Editing a minibinder against MutT4

The target, putative mutator protein MutT4 from Lactobacillaceae: MATGYIGDIRRLVGHMPLILNTAGGILLNDKKQVLLNLRTDTHNWSLPGGYMEFGETFAQTCVREYKEDSGVDVEIVRPLKLFDEGIFTYPNGDKVQNVTQLFLVKKVGGGLLSAETDETIELDYFDFDQLPPLLNQQTEDMLAFAKDNV

The starting binder, a 71-residue helical design: QRERELEEQARRMLETAQWFLARAERLRASRNRRRSNGRRADREQRRARAILRALRRDYGRRNPRFRRFFQ

Predicted starting complex, target first:
Amino acid sequence: MATGYIGDIRRLVGHMPLILNTAGGILLNDKKQVLLNLRTDTHNWSLPGGYMEFGETFAQTCVREYKEDSGVDVEIVRPLKLFDEGIFTYPNGDKVQNVTQLFLVKKVGGGLLSAETDETIELDYFDFDQLPPLLNQQTEDMLAFAKDNV
Amino acid sequence: QRERELEEQARRMLETAQWFLARAERLRASRNRRRSNGRRADREQRRARAILRALRRDYGRRNPRFRRFFQ
Repeated sequence: MATGYIGDIRRLVGHMPLILNTAGGILLNDKKQVLLNLRTDTHNWSLPGGYMEFGETFAQTCVREYKEDSGVDVEIVRPLKLFDEGIFTYPNGDKVQNVTQLFLVKKVGGGLLSAETDETIELDYFDFDQLPPLLNQQTEDMLAFAKDNV
Repeated sequence: QRERELEEQARRMLETAQWFLARAERLRASRNRRRSNGRRADREQRRARAILRALRRDYGRRNPRFRRFFQ
């Protein structure tokens, strides 16, 4: 059974559509390439990030999820934009509307995970002009926005 | 509505698998024929195959459009 706030809600409401808050972060290396992770659950490239837990701010969510997904300790540099037009349908039929705060972040410690974890299959840096296929339209929109605003 | 969203998501998984296969092909075709290129190409191909198995498992029964990728 999943735990935490999201798991608790799902156990109560089943497959009912949910509106959930998420946060993701743009981390650049010295070559201005963005960090992406290949997700275990969807097998698609996306930005490190994830769902807000009860009691968190968006910034706290971003920092926590960045560590979980990538191994990197980050600090928020600044908010970039809120994206609220993302619906994702999981293969089991669950639907989530993702309200996502995108941040610019910088590395302050840790290091990229070297092996597959429960959350992340692979991590790599990409040029904004040579992105791999991405998880969904919201991820595309976030990276397009970031390209012009970082 | 739902069917279109699932098709789009499956298409993105397929594109990701194809992306890994293209990387494997480029590594094998490299004029620099190091053994490390062969090992990297094998890793990329294994990743693609894992993605295709997940795609078949999760979407193959429900959408005939994707069946030819699993035969």

On the target, the site included strand residues Leu38, His43 to Trp45 and Ile87 to Tyr90, a loop running from Pro132 to Asn136, and helical Glu140. The binder met it with its first two helices. Structures and outcomes alike were computed by a prediction model, and nothing was measured. Each trial edited the best binder so far, called the working design, and was compared with it.

1. Glu5Leu/Trp19Ser/Arg47Asp likely made a far looser binder. In the first helix, Glu5 had bonded to the target's Thr89 and Lys95, and Trp19 had nestled against its Trp45, Phe126, Pro132 and Pro133. Arg47, in the second helix, had lain along target Leu38 and Ile121. The variant could not be placed reliably. Serine is too small to cover a tryptophan's patch, although any of these edits could have contributed.

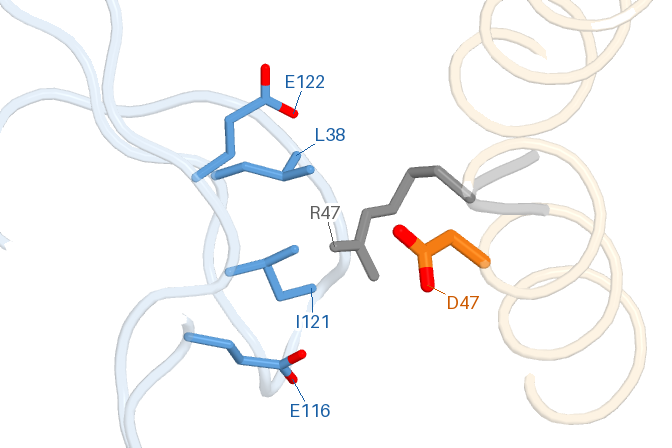
Arg47Asp near target Leu38, Ile121 and Glu122, with the old side chain in gray, the new one in orange and the target's residues in blue. Here and below, any dashes link polar atoms that lie close in one sampled model; some don't hold up in repeat predictions, and the text doesn't count them.

2. In the Leu6His/Arg12Tyr variant, predicted recognition of the target was poorer. Leu6 had rested on target Thr89, which histidine only brushed. Arg12, in the first helix, had hydrogen-bonded to the backbone of target Leu134 and formed a salt bridge with Glu140. Tyrosine still hydrogen-bonded to Glu140 and Gln137, but a neutral ring cannot pair charges, which may have mattered.

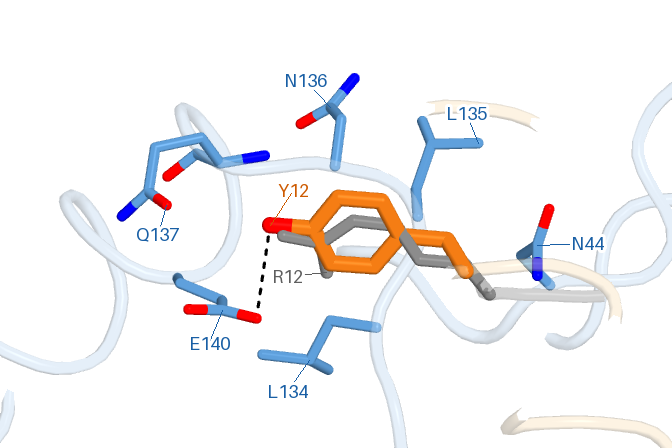
Arg12Tyr beside target Leu134, Asn136, Gln137 and Glu140.

3. Bearing Leu6Ile/Phe20Leu/Ile51Met/Arg62Tyr, the binder was predicted to bind far less strongly. Leu6 had touched the target's Thr89, Phe20 its Leu38 and Trp45, and Ile51 its His43, while loop residue Arg62 had no lasting partner. No dependable arrangement emerged, so staying hydrophobic at the contacting positions was not enough in this combination.

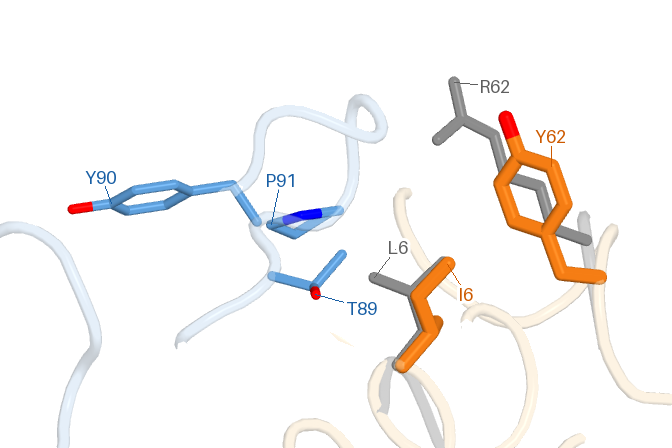
Leu6Ile and Arg62Tyr with target Thr89, Tyr90 and Pro91.

4. With Gln9Asn/Glu15Ala, the variant was predicted to bind tighter than the working design. The shorter Asn9 still met target Phe88 and hydrogen-bonded to the Thr89 backbone, while Ala15 leaned on target Pro133 as glutamate had. A methyl group may suit proline's nonpolar ring better than a charged side chain does, but neither edit was tested alone. Both were carried forward.

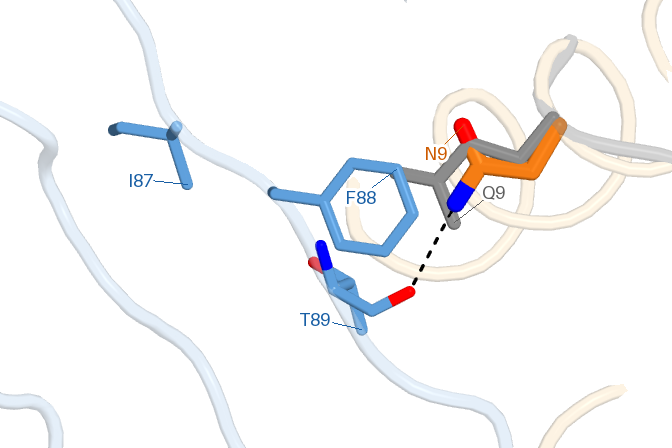
Gln9Asn beside target Ile87, Phe88 and Thr89.

5. Asn9Tyr/Tyr59Trp/Phe69Ala reduced predicted engagement of the target. Tyr9 gave up asparagine's hydrogen bond to the target's Thr89 backbone and lay against Thr42, Pro91 and Leu135 instead. Trp59, in the second helix, kept target Pro91 and added Tyr90, while binder position 69 stayed out of contact. The extra aromatic surface apparently failed to repay the lost bond.

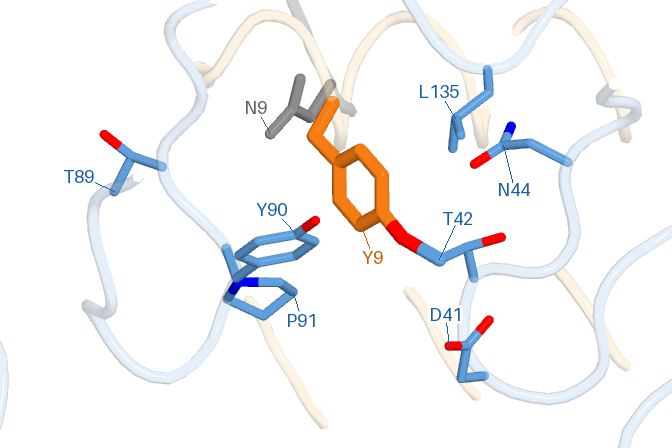
Asn9Tyr among target Thr42, Thr89, Pro91 and Leu135.

6. Arg12Gln/Phe20Gln/Ala54Gln likely loosened binding greatly, and the model found no convincing complex. Glutamine lacks the charge that Arg12 had offered target Glu140, and is a polar substitute for the Phe20 ring on target Leu38 and Trp45. It could also have crowded target His43, which the small Ala54 had touched.

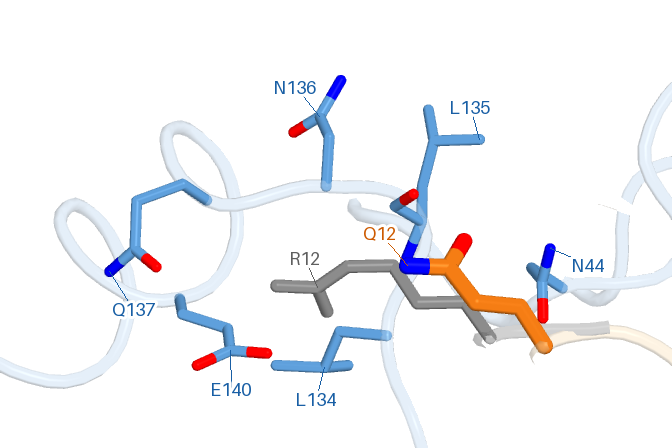
Arg12Gln near target Leu134, Asn136 and Glu140.

7. In the Arg2His/Thr16Trp/Phe66Val/Arg68Asn variant, modelled recognition was much poorer, with no trustworthy placement. Arg2 had only skimmed target Thr89, and Phe66 and Arg68, in the third helix, had no regular partners. That left Thr16 as the main suspect: its hydrogen bond to target Asn44 lay in the middle of the interface, where tryptophan might not fit.

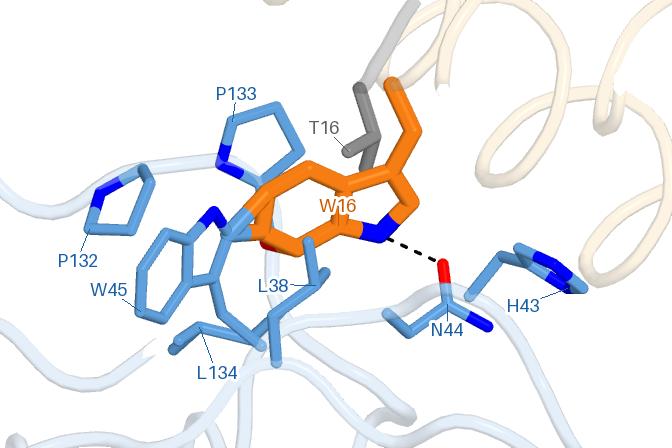
Thr16Trp with target His43, Asn44, Trp45 and Pro133.

8. Carrying Arg2Glu/Met13Thr/Arg61Glu/Asn63His, the binder was expected to bind more strongly. Met13 had merely grazed the target's Thr42 to Asn44, whereas Thr13 hydrogen-bonded to Asn44. Glu2 settled against target Thr89, and His63, in a binder loop, gained a hydrogen bond to the target's Pro91 backbone. Position 61 remained free. The new bonds plausibly helped, though the credit could not be divided. All four edits joined the working design.

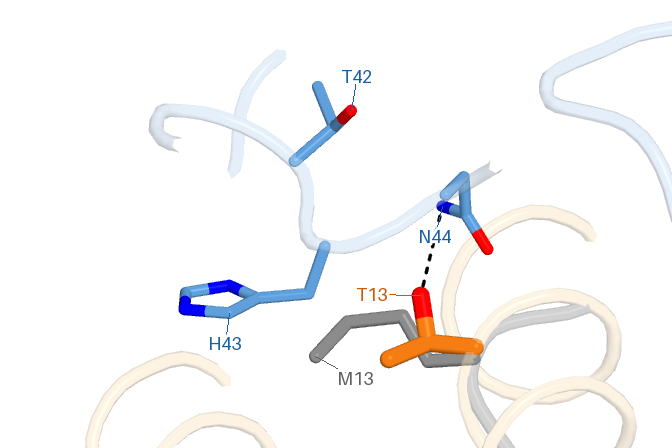
Met13Thr beside target Thr42, His43 and Asn44.

9. Set against the working design, Ala15Glu/Phe20Asp was predicted to bind far more weakly, and its position on the target was uncertain. Glu15 had already been accommodated beside target Pro133 in the starting binder, so Asp20 was the likelier cause. It swapped a ring that covered target Leu38 and Trp45 for a short, charged group that is costly to bury.

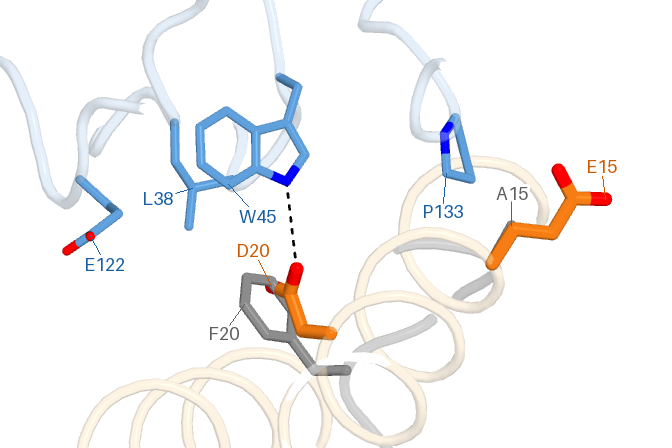
Phe20Asp and Ala15Glu with target Leu38, Trp45, Glu122 and Pro133.

10. The predicted effect of Glu5Lys/Ala15Gly/Phe20Met/Arg62Lys was reduced engagement. Lys5 lost glutamate's bonds to target Thr89 and Lys95, Gly15 scarcely reached target Pro133, and Met20 kept target Leu38 but let go of Trp45. Lys62 lost a faint touch on target Pro91 and Asn92. The binder's Arg23 gained salt bridges to target Glu122 and Asp124, which evidently did not compensate.

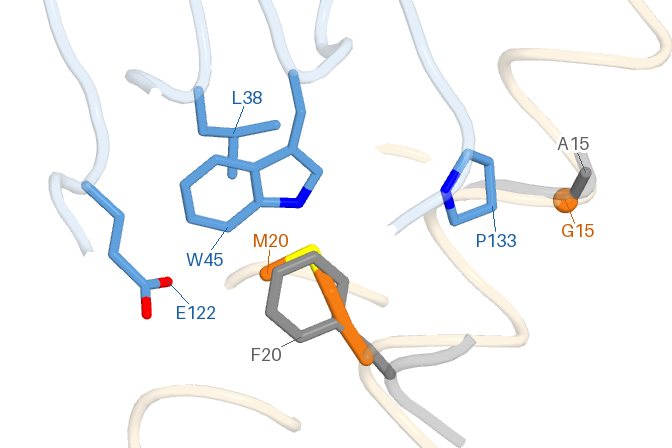
Phe20Met and Ala15Gly with target Leu38, Trp45, Glu122 and Pro133.

11. Glu5Gln/Asn9Arg/Arg12Met probably made the binder much looser. Gln5 still hydrogen-bonded to target Thr89, though it could not form a salt bridge with Lys95. Arg9 lost asparagine's grip on target Phe88 and the Thr89 backbone, making only glancing contacts. Met12 lay on target Pro133, without arginine's bonds to Leu134 and Glu140. Long side chains seemed unable to replace well-placed polar groups.

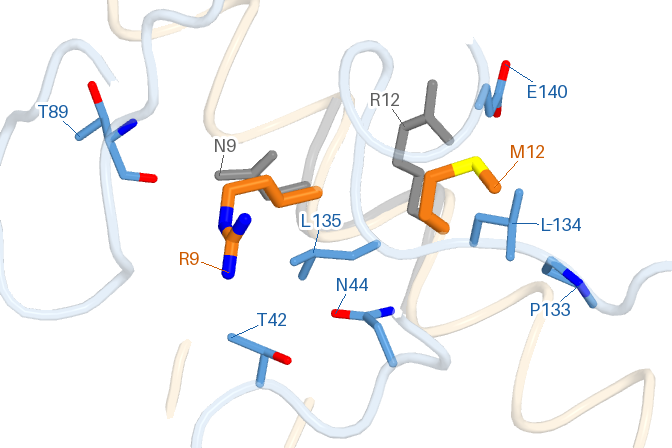
Arg12Met and Asn9Arg with target Thr89, Pro133, Leu134 and Glu140.

12. In the Gln1Ser/Ala50Glu/Arg65Gln variant, computed recognition was better. The edits sat at the binder's N terminus and in its second and third helices, and none held a persistent contact with the target before or after. The contacts therefore did not explain the gain. All three were carried forward.

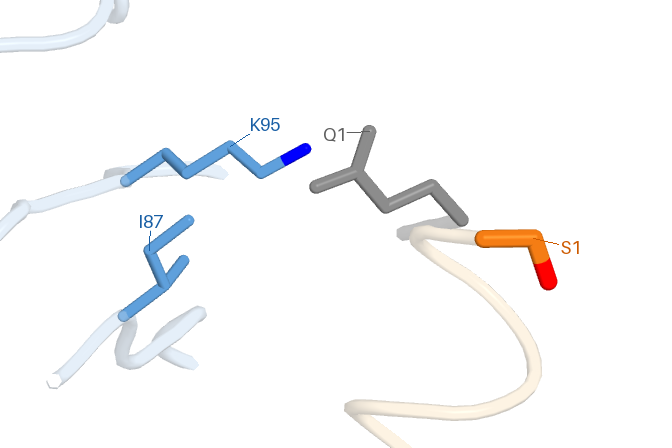
Gln1Ser with target Ile87 and Lys95.

13. With Ile51Thr/Phe69Leu, the binder was predicted to bind with about the same strength. Thr51 only brushed target His43, where isoleucine had sat snugly, and position 69 stayed clear. Elsewhere, binder Arg47 left target Leu38, while binder Arg43 gained a salt bridge with target Glu122. This edge appeared to tolerate some rearrangement, and the working design was kept.

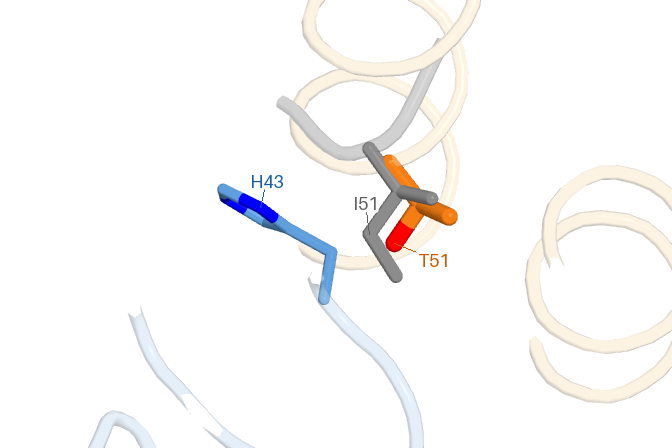
Ile51Thr beside target His43.

14. Compared with the working design, Glu5Leu/Leu6Met/Arg12Asp was expected to bind far more weakly. Met6 preserved leucine's contact with target Thr89, but Leu5 could not hydrogen-bond to that residue. Asp12 lost arginine's bonds to target Leu134 and Glu140 and hardly touched its neighbours. Being short and negative, aspartate was presumably a poor match for a site that offered backbone oxygen and a carboxylate.

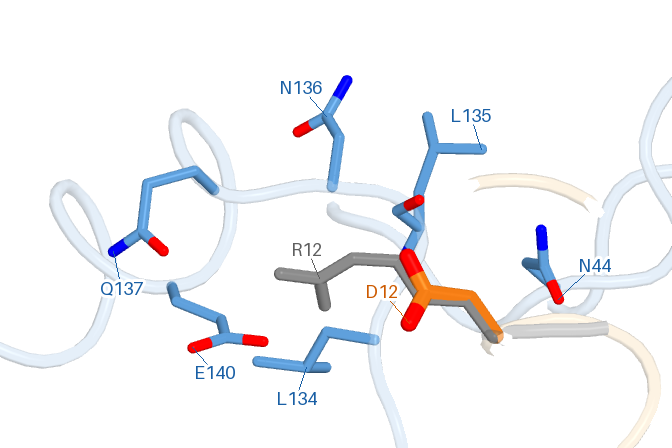
Arg12Asp near target Leu134, Asn136 and Glu140.

15. Under Thr16Val/Trp19Tyr/Arg47Tyr, modelled engagement fell sharply, and no credible complex formed. Valine has threonine's shape but lacks a hydroxyl for target Asn44. Tyrosine offers less surface than Trp19 had spread over the target's aromatic and proline patch, and at position 47 it could not keep the salt bridge that arginine by then made with target Glu122. These losses could not be separated.

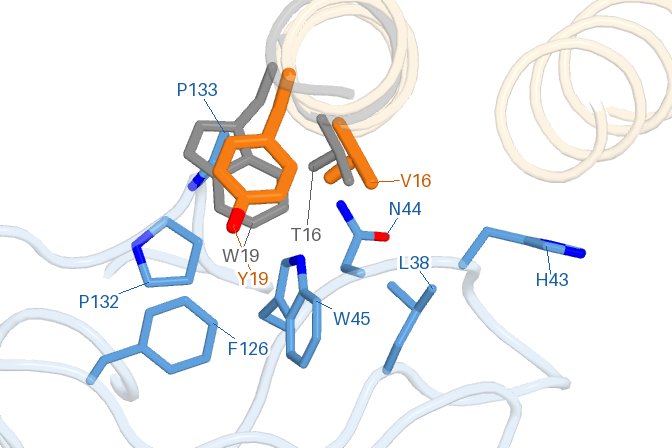
Trp19Tyr and Thr16Val with target Asn44, Trp45, Phe126, Pro132 and Pro133.

16. Glu5Pro/Leu6Arg/Phe20Leu likely gave a far looser binder. Pro5 lost the hydrogen bond to target Thr89 and may have disturbed the first helix. Arg6 traded contact with Thr89 for a hydrogen bond to the target's Pro91 backbone. Leu20 barely reached target Leu38 and lost Trp45 and Glu122. Binder Arg23 again paired with target Glu122 and Asp124, without rescuing the design.

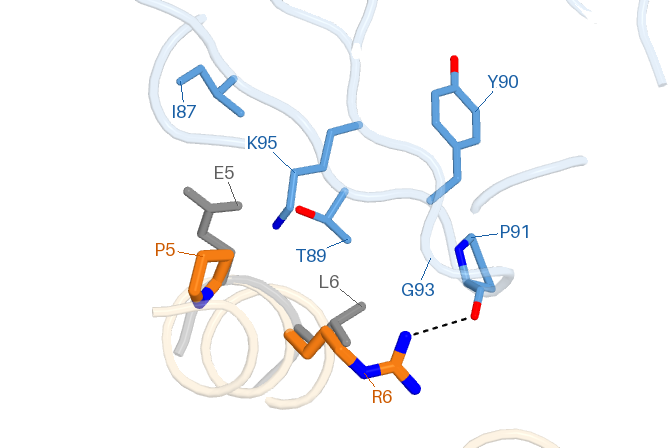
Leu6Arg and Glu5Pro with target Thr89, Pro91 and Lys95.

17. In the Ala15Val/Thr16Phe/Arg62Tyr variant, predicted recognition was far poorer, and the binder had no well-defined place on the target. Ala15 had rested on target Pro133, and Arg62 had only skirted target Pro91 and Asn92. Phe16, like tryptophan and valine before it, removed the hydroxyl that bonded to target Asn44. That shared loss suggested the bond mattered, beyond any problem of bulk.

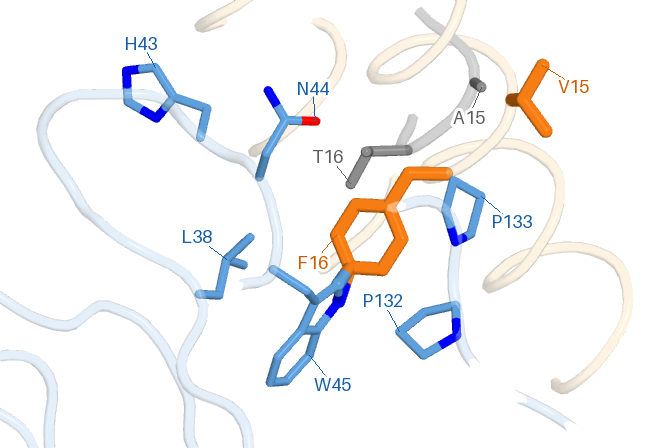
Thr16Phe and Ala15Val with target Asn44, Trp45 and Pro133.

The best design came from trial 12 and combined Gln1Ser/Arg2Glu/Gln9Asn/Met13Thr/Glu15Ala/Ala50Glu/Arg61Glu/Asn63His/Arg65Gln. Its interface was modelled with confidence, and it was predicted to bind far better than the starting binder.

Its sequence: SEERELEENARRTLATAQWFLARAERLRASRNRRRSNGRRADREQRRAREILRALRRDYGERHPQFRRFFQ

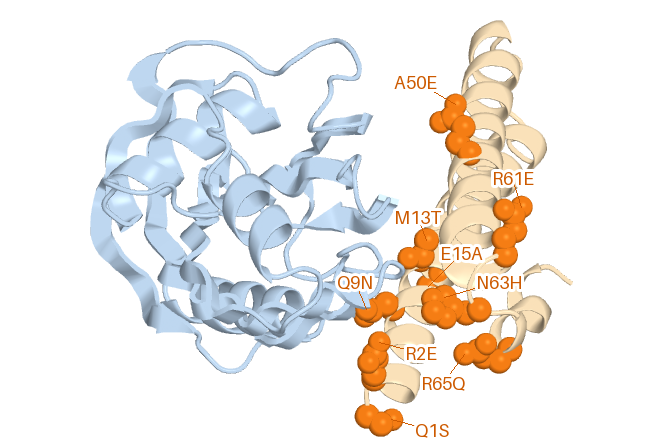
The whole final complex, with the target in pale blue, the binder in pale orange and side chains that differ from the start as orange spheres.

What did this target want? Because edits always came in groups, the preferences were inferred from patterns. The predictions favored a first helix carrying large aromatics at binder positions 19 and 20: tryptophan against target Trp45, Phe126, Pro132 and Pro133, and phenylalanine against Leu38 and Trp45. They favored Arg12 for the target's Leu134 backbone and Glu140, and small hydroxyl side chains, Thr13 and Thr16, for its Asn44. Along the target strand around Thr89, they favored Glu5, Leu6 and a compact amide at position 9, with alanine at 15 against target Pro133.

Beyond that helix, the favored design set Arg47 against target Leu38, Ile121 and Glu122, and His63 by the Pro91 backbone, while binder positions 51 and 69 looked more forgiving. The predictions argued against shrinking the aromatics at 19 and 20, removing the positive charge at 12, putting hydrophobic residues at 16, enlarging position 9 to tyrosine or arginine, or giving up the glutamate at 5.